Side-chain changes in an antibody against a YgiT-type zinc finger protein

A histidine on a target strand, surrounded by antibody phenylalanines, marks this binding site. The target is a YgiT-type zinc finger domain-containing protein from Eubacteriales, and the binder is an antibody Fv. Every complex here is a computed model, and every outcome is a prediction rather than a measurement.

Target sequence: MCMYCKNDKYKESTTTHVVNYKNCIIVVKNVPCLECEQCGEKYYSDAVVEKLERIVESVKKLMQEIAVVDYAMTA

Starting antibody: VH: QVQLQESGAGLVKPSETLSLTCGVAGGSVIFSTWSWIRQPPGKGLEWIGEINFFGNTNYNPSLKSRVTISVDTSKSQFSLKLSSVTAADTAVYYCARRLSAGPHGRGLGYWGQGTLVTVSS VL: DIQMTQSPSILSASVGDRVTITCRASQSISHYLAWYQQKPGKAPTLVIYDASTLQSGVPSRFSGTESGTEFTLTISSLQPDDFATYYCQQHYGLPWTFGQGTKLEIK

Predicted structure:
């Protein structure tokens, strides 16, 4: 149930997540999310968050100004 | 093993702005919902507000016009500003993290140790 | 705002006792209720979420139940470490709200 509007219907969707790390910008494409059908609020599952954390940590090590990666990458 | 630590001035004059920072160790600030909670001495807990990892903020309506919560992912920090303070704002201030990023959050799984802020002339 | 009302305000008990603390919501909140333990001078720590799910590391003597808008925290056999103040908190809708607390004291 959406904690903002209390609607209990979600659609499966994807989103692009942008992380600003002081010396670089990391763009992660095609991140799975749940989107509230009424208010549009987006949520990640815990599994998605854990994988996003791994992706971002591995990409930070490359020390690039901008990195664009797909969520599907092995991390 | 996320660790949270509040910092900031412990004494604030009336009508000024209370400003606190929460440092995050053992994890990143990027993919979590971060909250501020306060507890006046000898009293109960009051949720001040939160910021999620999309940058959306939600504030307690009782404080809404005076509250700003922000996050700095490059410094692994998030902050609270509470403007126009009075003696009623004297409390221990805690930063905390939701247990889950999902639709219902599952409560506040990680808390800082708290910092007392006294509002006095 | 959803009001959370705890009872009793103070509970005196002895090591080994079974105790219960009750929290009532002013409206339906489904199972979205958390329980916190707070010792003097310390931050709250999460004990239970989703009404009955124990947080990692919490001893099995703690349990939670719900009936309608009434929620109960039970400690089956009190230990010295369990004397603290307990708060319920609804995580159903914003703003988050807490009960006023129940102080569990040594008899």
């Amino acid at each position: 149930m959406c904690m903002y509007c209390k609607n209990d219907k979600y659609k499966e969707s994807t989103t692009t997540h942008v992380v600003n790390y002081k010396n670089c910008i990391i763009v992660v494409k095609n991140v799975p999310c749940l989107e509230c059908e009424q208010c549009g609020e987006k949520y990640y599952s815990d599994a998605v968050v854990e994988k996003l954390e791994r992706i971002v940590e591995s990409v930070k090590k490359l020390m690039q100004e901008i990195a664009v990666v797909d969520y599907a990458m092995t991390a | 093993q996320v660790q949270l630590q509040e910092s900031g001035a412990g004494l604030v004059k009336p009508s000024e702005t209370l400003s606190l920072t929460c440092g995050v160790a053992g994890g990143s600030v990027i993919f979590s919902t971060w909250s501020w909670i306060r507890q006046p001495p000898g009293k109960g807990l009051e949720w001040i507000g939160e910021i999620n990892f999309f940058g959306n903020t939600n504030y307690n309506p009782s404080l809404k016009s005076r509250v700003t919560i922000s996050v700095d992912t490059s410094k692994s920090q998030f902050s609270l500003k509470l403007s126009s303070v009075t003696a009623a704002d004297t409390a221990v201030y805690y930063c905390a993290r939701r247990l889950s990023a999902g639709p219902h959050g599952r409560g506040l799984g990680y808390w800082g140790q708290g910092t007392l802020v006294t509002v006095s002339s | 705002d959803i009001q959370m009302t705890q009872s009793p305000s103070i509970l005196s008990a002895s090591v080994g006792d079974r105790v219960t603390i009750t929290c009532r919501a002013s409206q339906s909140i489904s199972h979205y209720l958390a329980w916190y333990q707070q010792k003097p001078g310390k931050a709250p720590t999460l004990v239970i979420y989703d009404a009955s799910t124990l947080q990692s590391g919490v001893p099995s003597r703690f349990s939670g139940t719900e009936s309608g808008t009434e929620f109960t925290l039970t400690i089956s056999s009190l230990q010295p470490d369990d004397f603290a103040t307990y708060y319920c908190q609804q995580h159903y809708g914003l703003p988050w709200t807490f009960g006023q607390g129940t102080k569990l004291e040594i008899k």

Antibody residues carry H: for the heavy chain or L: for the light, while target residues, such as that histidine, His17, have no prefix. Numbering is sequential along each chain. Each mutant is built on and compared with the template, the best design so far.

Mutant 1. H:N56S, in CDR-H2, is predicted to be tolerated, and the template stays. H:Asn56 hydrogen-bonds to Glu41, which the shorter serine hardly reaches, so this bond seems to contribute little.

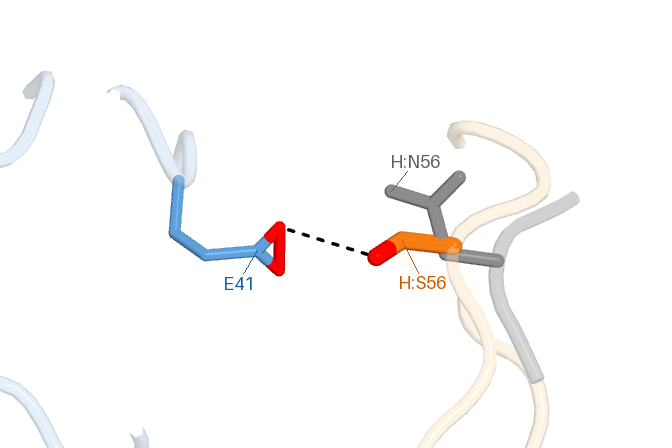
H:N56S beside Glu41, with the old side chain gray, the new one orange and target residues blue. Only one of the repeated predictions is pictured each time, with dashes for its possible hydrogen bonds; the text goes by what most predictions agree on, which may be fewer bonds.

Mutant 2. H:F54Y, also in CDR-H2, ranks worse and is dropped. H:Phe54 rests against His17, Lys42 and Tyr44, but the tyrosine version cannot be placed reliably. The added hydroxyl may be hard to accommodate there.

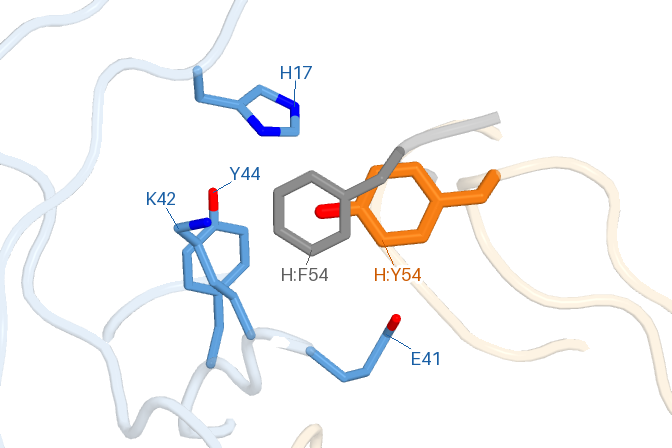
H:F54Y with His17, Glu41, Lys42 and Tyr44.

Mutant 3. With H:F31V+H:F53Y, predicted affinity falls. In CDR-H1, H:Phe31 spans strand residues His17 and Val19 and helix residues Val49, Leu52, Glu53 and Val56. Valine reaches only part of the helix. In CDR-H2, H:Tyr53 adds a hydrogen bond to the Tyr44 backbone but leaves His17, and contacts with Glu41 and Met3 lapse elsewhere. Reduced hydrophobic coverage is a plausible cause, though neither mutation is isolated.

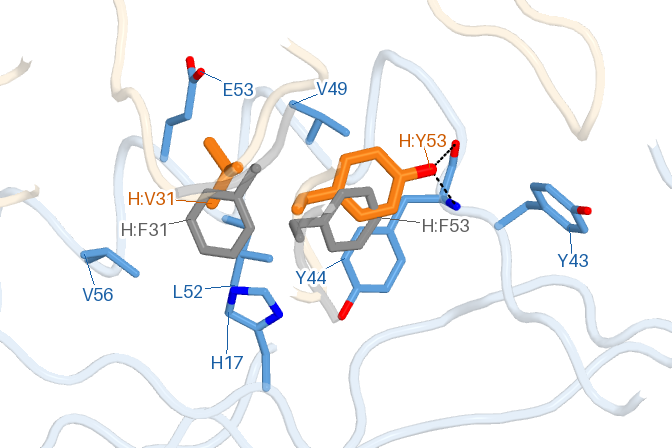
H:F31V+H:F53Y with His17, Tyr44, Val49, Leu52 and Glu53.

Mutant 4. H:F31L+L:G93Y ranks about level with the template and is not kept. Leucine retains His17, Leu52 and Glu53 but loses the valines. In CDR-L3, tyrosine lies against Met3, Tyr4 and Lys6, a loop that glycine only grazes. Both changes may be neutral, or a gain may offset a loss.

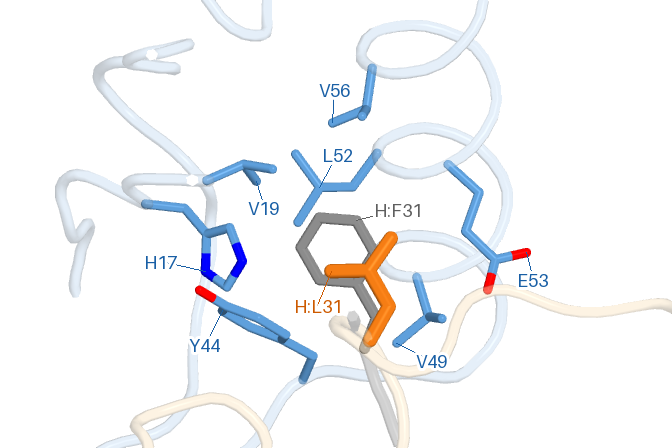
H:F31L with His17, Val19, Val49, Leu52, Glu53 and Val56.

Mutant 5. H:R98L, in CDR-H3, leaves predicted affinity essentially unchanged, so the template stands. Leucine gives up the arginine's contact with Met3, and H:Asn52 loses its bond to Glu41. However, H:Arg106 now meets Met3 and L:Tyr32 engages Met1, which may compensate.

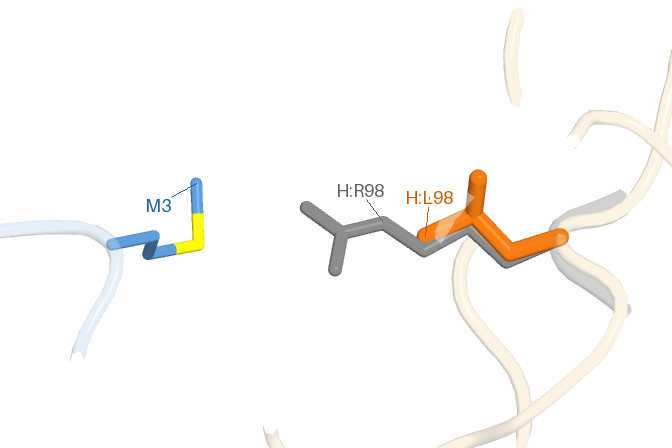
H:R98L beside Met3.

Mutant 6. With H:F54Y+H:G102F, the modelled interface deteriorates sharply. Neither new residue has a dependable position. In the template, H:Gly102 of CDR-H3 just brushes Tyr43 and Tyr44. Since H:F54Y alone costs less, the ring replacing glycine probably adds its own penalty.

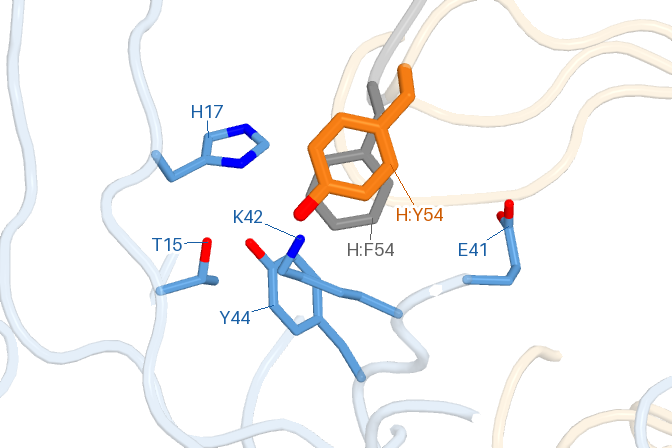
H:F54Y with Thr15, His17, Glu41, Lys42 and Tyr44.

Mutant 7. H:A101I+H:G102L is predicted to be severely damaging. The small original CDR-H3 residues skim the surface around Tyr43 and Tyr44, and their replacements cannot be modelled with confidence. Together with mutant 6, this suggests that the loop needs small residues or glycine's backbone freedom here.

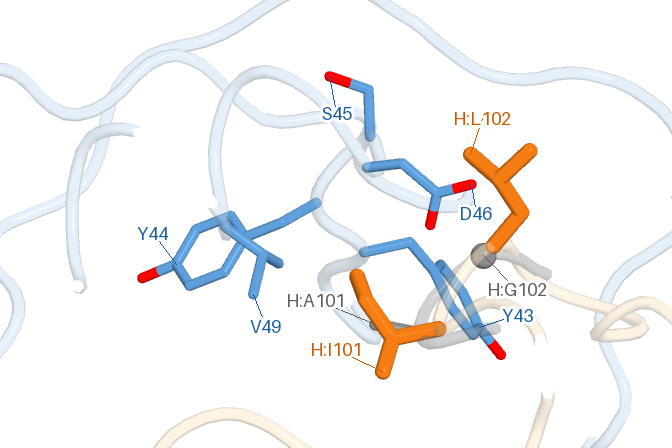
H:A101I+H:G102L with Tyr43, Tyr44, Ser45, Asp46 and Val49.

Mutant 8. H:N56S+H:A101S makes no appreciable difference to the ranking and is not carried forward. This time H:Ser56 keeps the hydrogen bond to Glu41. H:Ser101, like alanine, only grazes Tyr43, Tyr44, Asp46 and Val49, consistent with there being room for a small side chain.

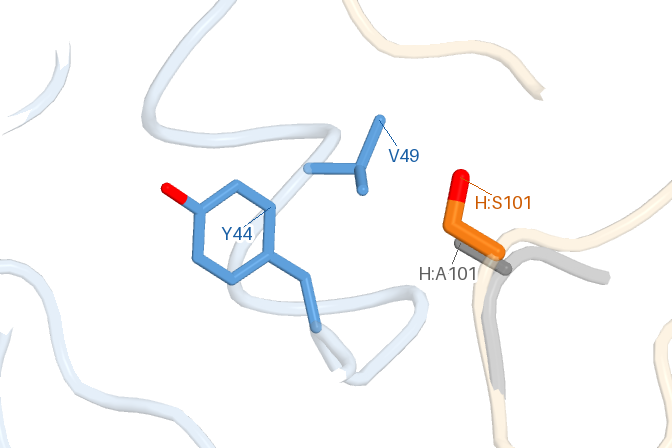
H:A101S with Tyr44 and Val49.

Mutant 9. With H:I30S+H:F53P, predicted affinity rises, and this becomes the template. In CDR-H1, serine keeps isoleucine's contact with Val19 and hydrogen-bonds to His17 through both side chain and backbone. Proline keeps phenylalanine's contact with Tyr44 but leaves His17. The H:Ser28 backbone also bonds to Glu53, and H:Phe54 reaches Tyr43. Polar partners may suit the histidine, although the mutations cannot be credited separately.

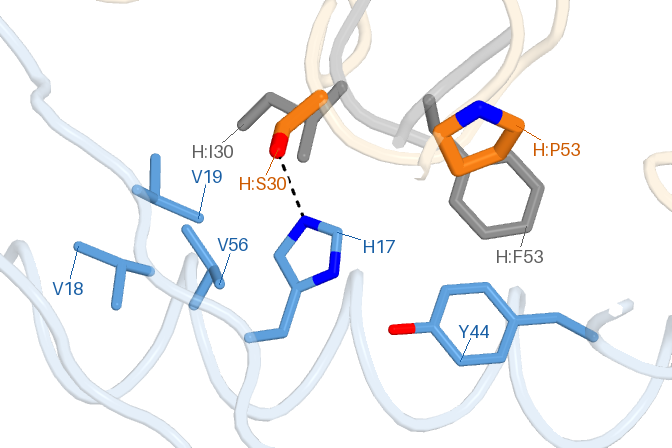
H:I30S+H:F53P with His17, Val19 and Tyr44.

Mutant 10. H:S28K+H:N56M makes the modelled interaction weaker. In CDR-H1, H:Lys28 loses the backbone bond to Glu53 and forms no salt bridge despite its opposite charge. Methionine touches Glu41 without asparagine's hydrogen bond, and L:Tyr92 loses a backbone bond to Lys6. These polar losses may outweigh a new contact between H:Phe54 and Thr15.

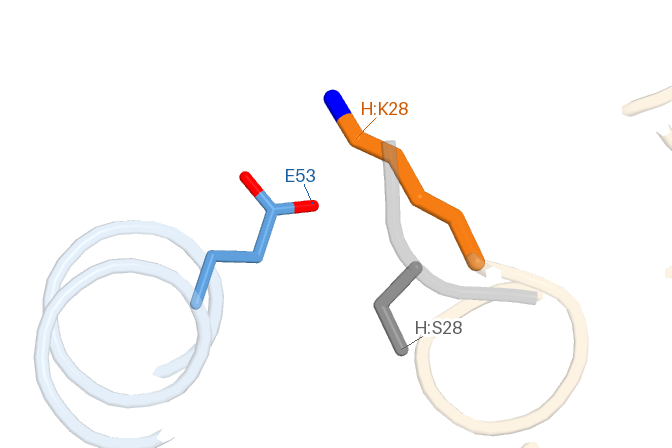
H:S28K beside Glu53.

Mutant 11. H:S28P+H:F31Y ranks worse. Proline, lacking a backbone NH, loses serine's bond to Glu53. H:Tyr31 stays on the helix but gives up His17 and Val19, and the L:Tyr92 bond to Lys6 again disappears. Either mutation could be responsible.

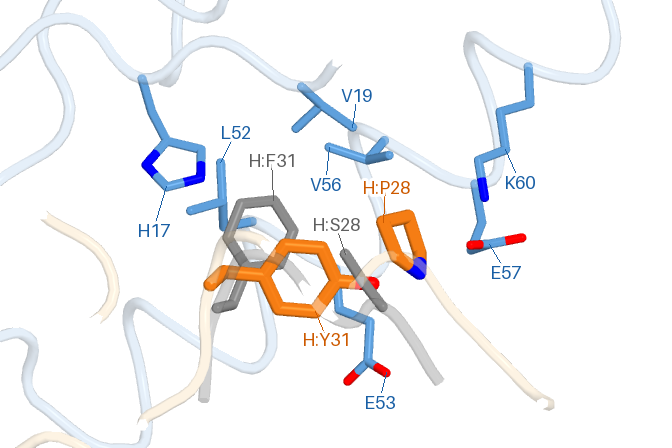
H:S28P+H:F31Y with His17, Val19, Leu52, Glu53 and Val56.

Mutant 12. With H:N58H, in CDR-H2, the modelled interaction gets much stronger, giving a new template. Histidine loses asparagine's hydrogen bond to Tyr4 but still lies against it, while H:Glu50 now bonds to that tyrosine. Backbone-to-backbone bonds also join H:Ala101 to Tyr44 and H:Pro103 to Met3. The imidazole ring may seat Tyr4 in a way that lets neighbouring loops fit more closely.

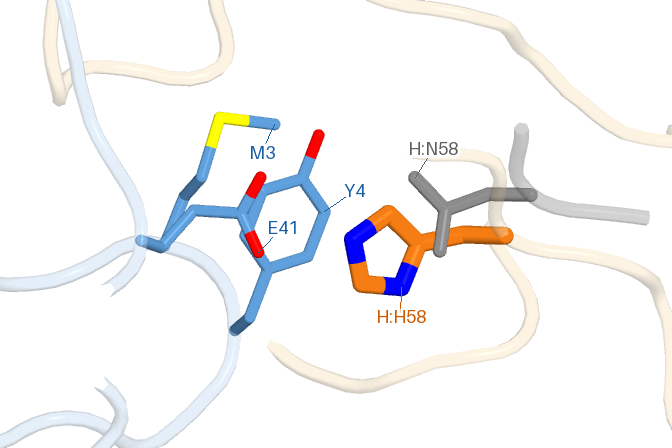
H:N58H with Met3, Tyr4 and Glu41.

Mutant 13. H:P103Y, in CDR-H3, is predicted to be tolerated without benefit, so proline stays. Both residues contact Tyr10 and Tyr43. Tyrosine also reaches Met1 and bonds to the backbones of Cys2 and Asn7, but forfeits the backbone bond with Met3. Extra contacts need not raise predicted affinity.

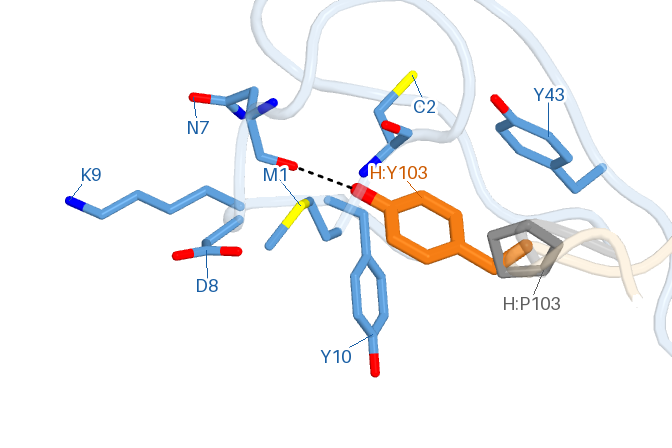
H:P103Y with Met1, Cys2, Asn7, Tyr10 and Tyr43.

Mutant 14. H:S32R+L:W96Y improves the modelled interface and becomes the template. In CDR-H1, H:Ser32 has no lasting target contact, whereas arginine forms a salt bridge with Asp46 and leans on Val49. In CDR-L3, tyrosine keeps tryptophan's contact with Met3 but not Tyr4. CDR-H3 trades bonds to Met3, Tyr44 and Asp46 for new ones to Tyr4 and Asp46. Charge pairing is a likely contributor, but neither mutation is tested alone.

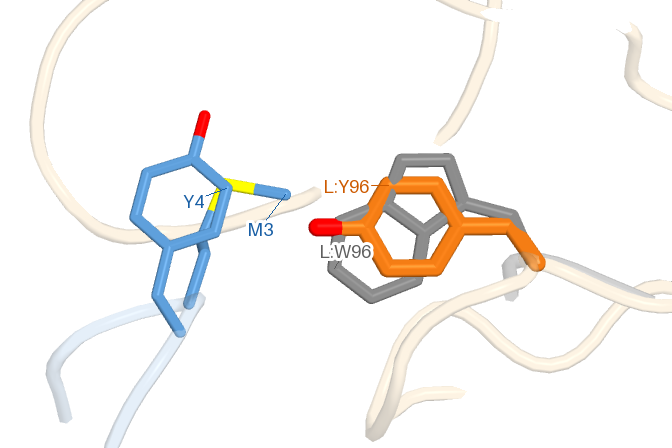
L:W96Y with Met3 and Tyr4.

Mutant 15. With H:F31N+H:P53R, predicted affinity falls steeply. Small, polar asparagine scarcely meets the patch that H:Phe31 covers, while arginine, like proline, touches Tyr44. H:Ser28 and H:Ser30 lose their bonds to Glu53 and His17. New polar contacts elsewhere, including a salt bridge from H:Arg32 to Glu53, apparently cannot make up for these losses.

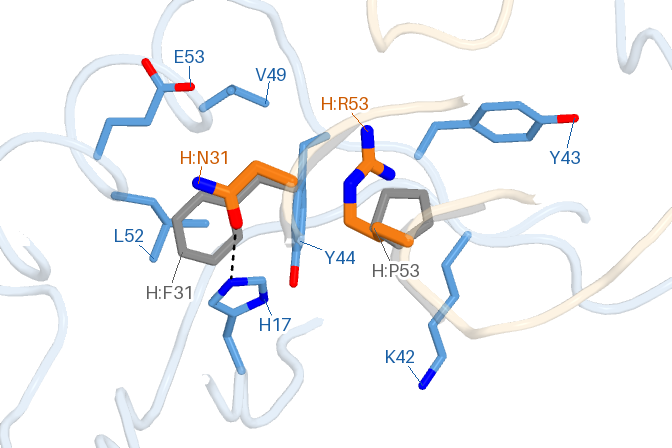
H:F31N+H:P53R with His17, Tyr44, Val49, Leu52 and Glu53.

Mutant 16. H:S28N+H:R32I is predicted to be damaging. Asparagine preserves the backbone bond to Glu53 and adds a hydrogen bond to Tyr21, but isoleucine loses both Asp46 and Val49. H:Ser30 also leaves Val19, and H:Arg98 no longer bonds to Tyr4. This supports a role for the salt bridge without proving it.

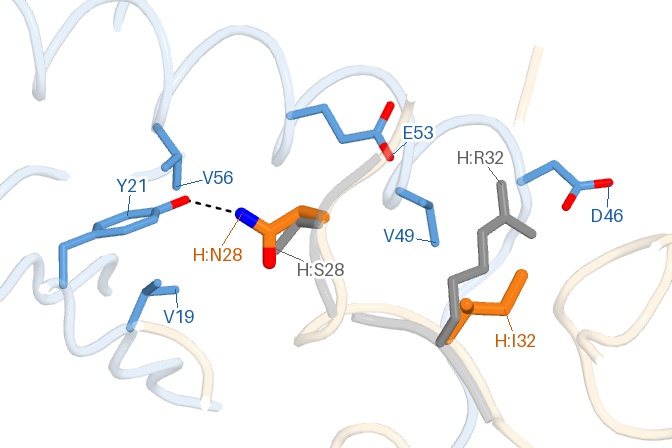
H:S28N+H:R32I with Tyr21, Asp46, Val49 and Glu53.

The best design overall is mutant 14, which carries H:I30S+H:S32R+H:F53P+H:N58H+L:W96Y. It ranks far better than the start, and its interface is modelled with confidence.

Final antibody: VH: QVQLQESGAGLVKPSETLSLTCGVAGGSVSFRTWSWIRQPPGKGLEWIGEINPFGNTHYNPSLKSRVTISVDTSKSQFSLKLSSVTAADTAVYYCARRLSAGPHGRGLGYWGQGTLVTVSS VL: DIQMTQSPSILSASVGDRVTITCRASQSISHYLAWYQQKPGKAPTLVIYDASTLQSGVPSRFSGTESGTEFTLTISSLQPDDFATYYCQQHYGLPYTFGQGTKLEIK

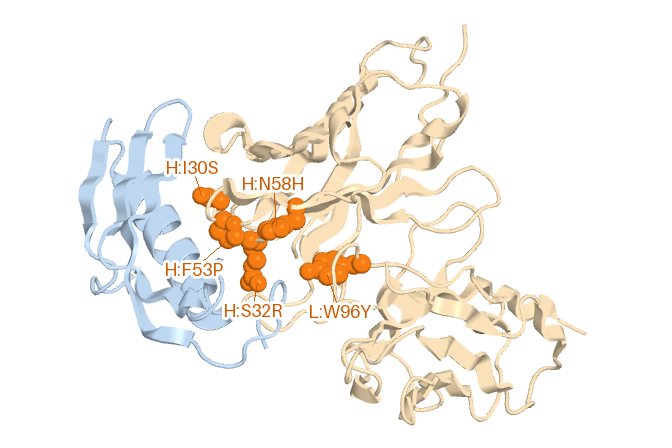
The whole final complex, with the target pale blue, the binder pale orange and side chains that differ from the start as orange spheres.

Between the target's strand and helix, the predictions favor a large hydrophobic residue, H:Phe31, flanked by polar partners: the H:Ser28 backbone for Glu53, H:Ser30 for His17 and positively charged H:Arg32 for Asp46. Around Tyr44, they favor nonpolar H:Pro53 and H:Phe54, with small residues at H:101 and H:102. Much of this evidence comes from paired mutations. The clearest single gain is H:His58 against Tyr4, beside the Met3 contacts of H:Arg98 and L:Tyr96.

Positions H:56, H:98 and H:103 accept serine, leucine and tyrosine, respectively. The predictions argue against tyrosine at H:54 and bulk at H:101 and H:102. With less certainty, they also disfavor valine, tyrosine or asparagine at H:31, lysine or proline at H:28, and loss of the charge at H:32.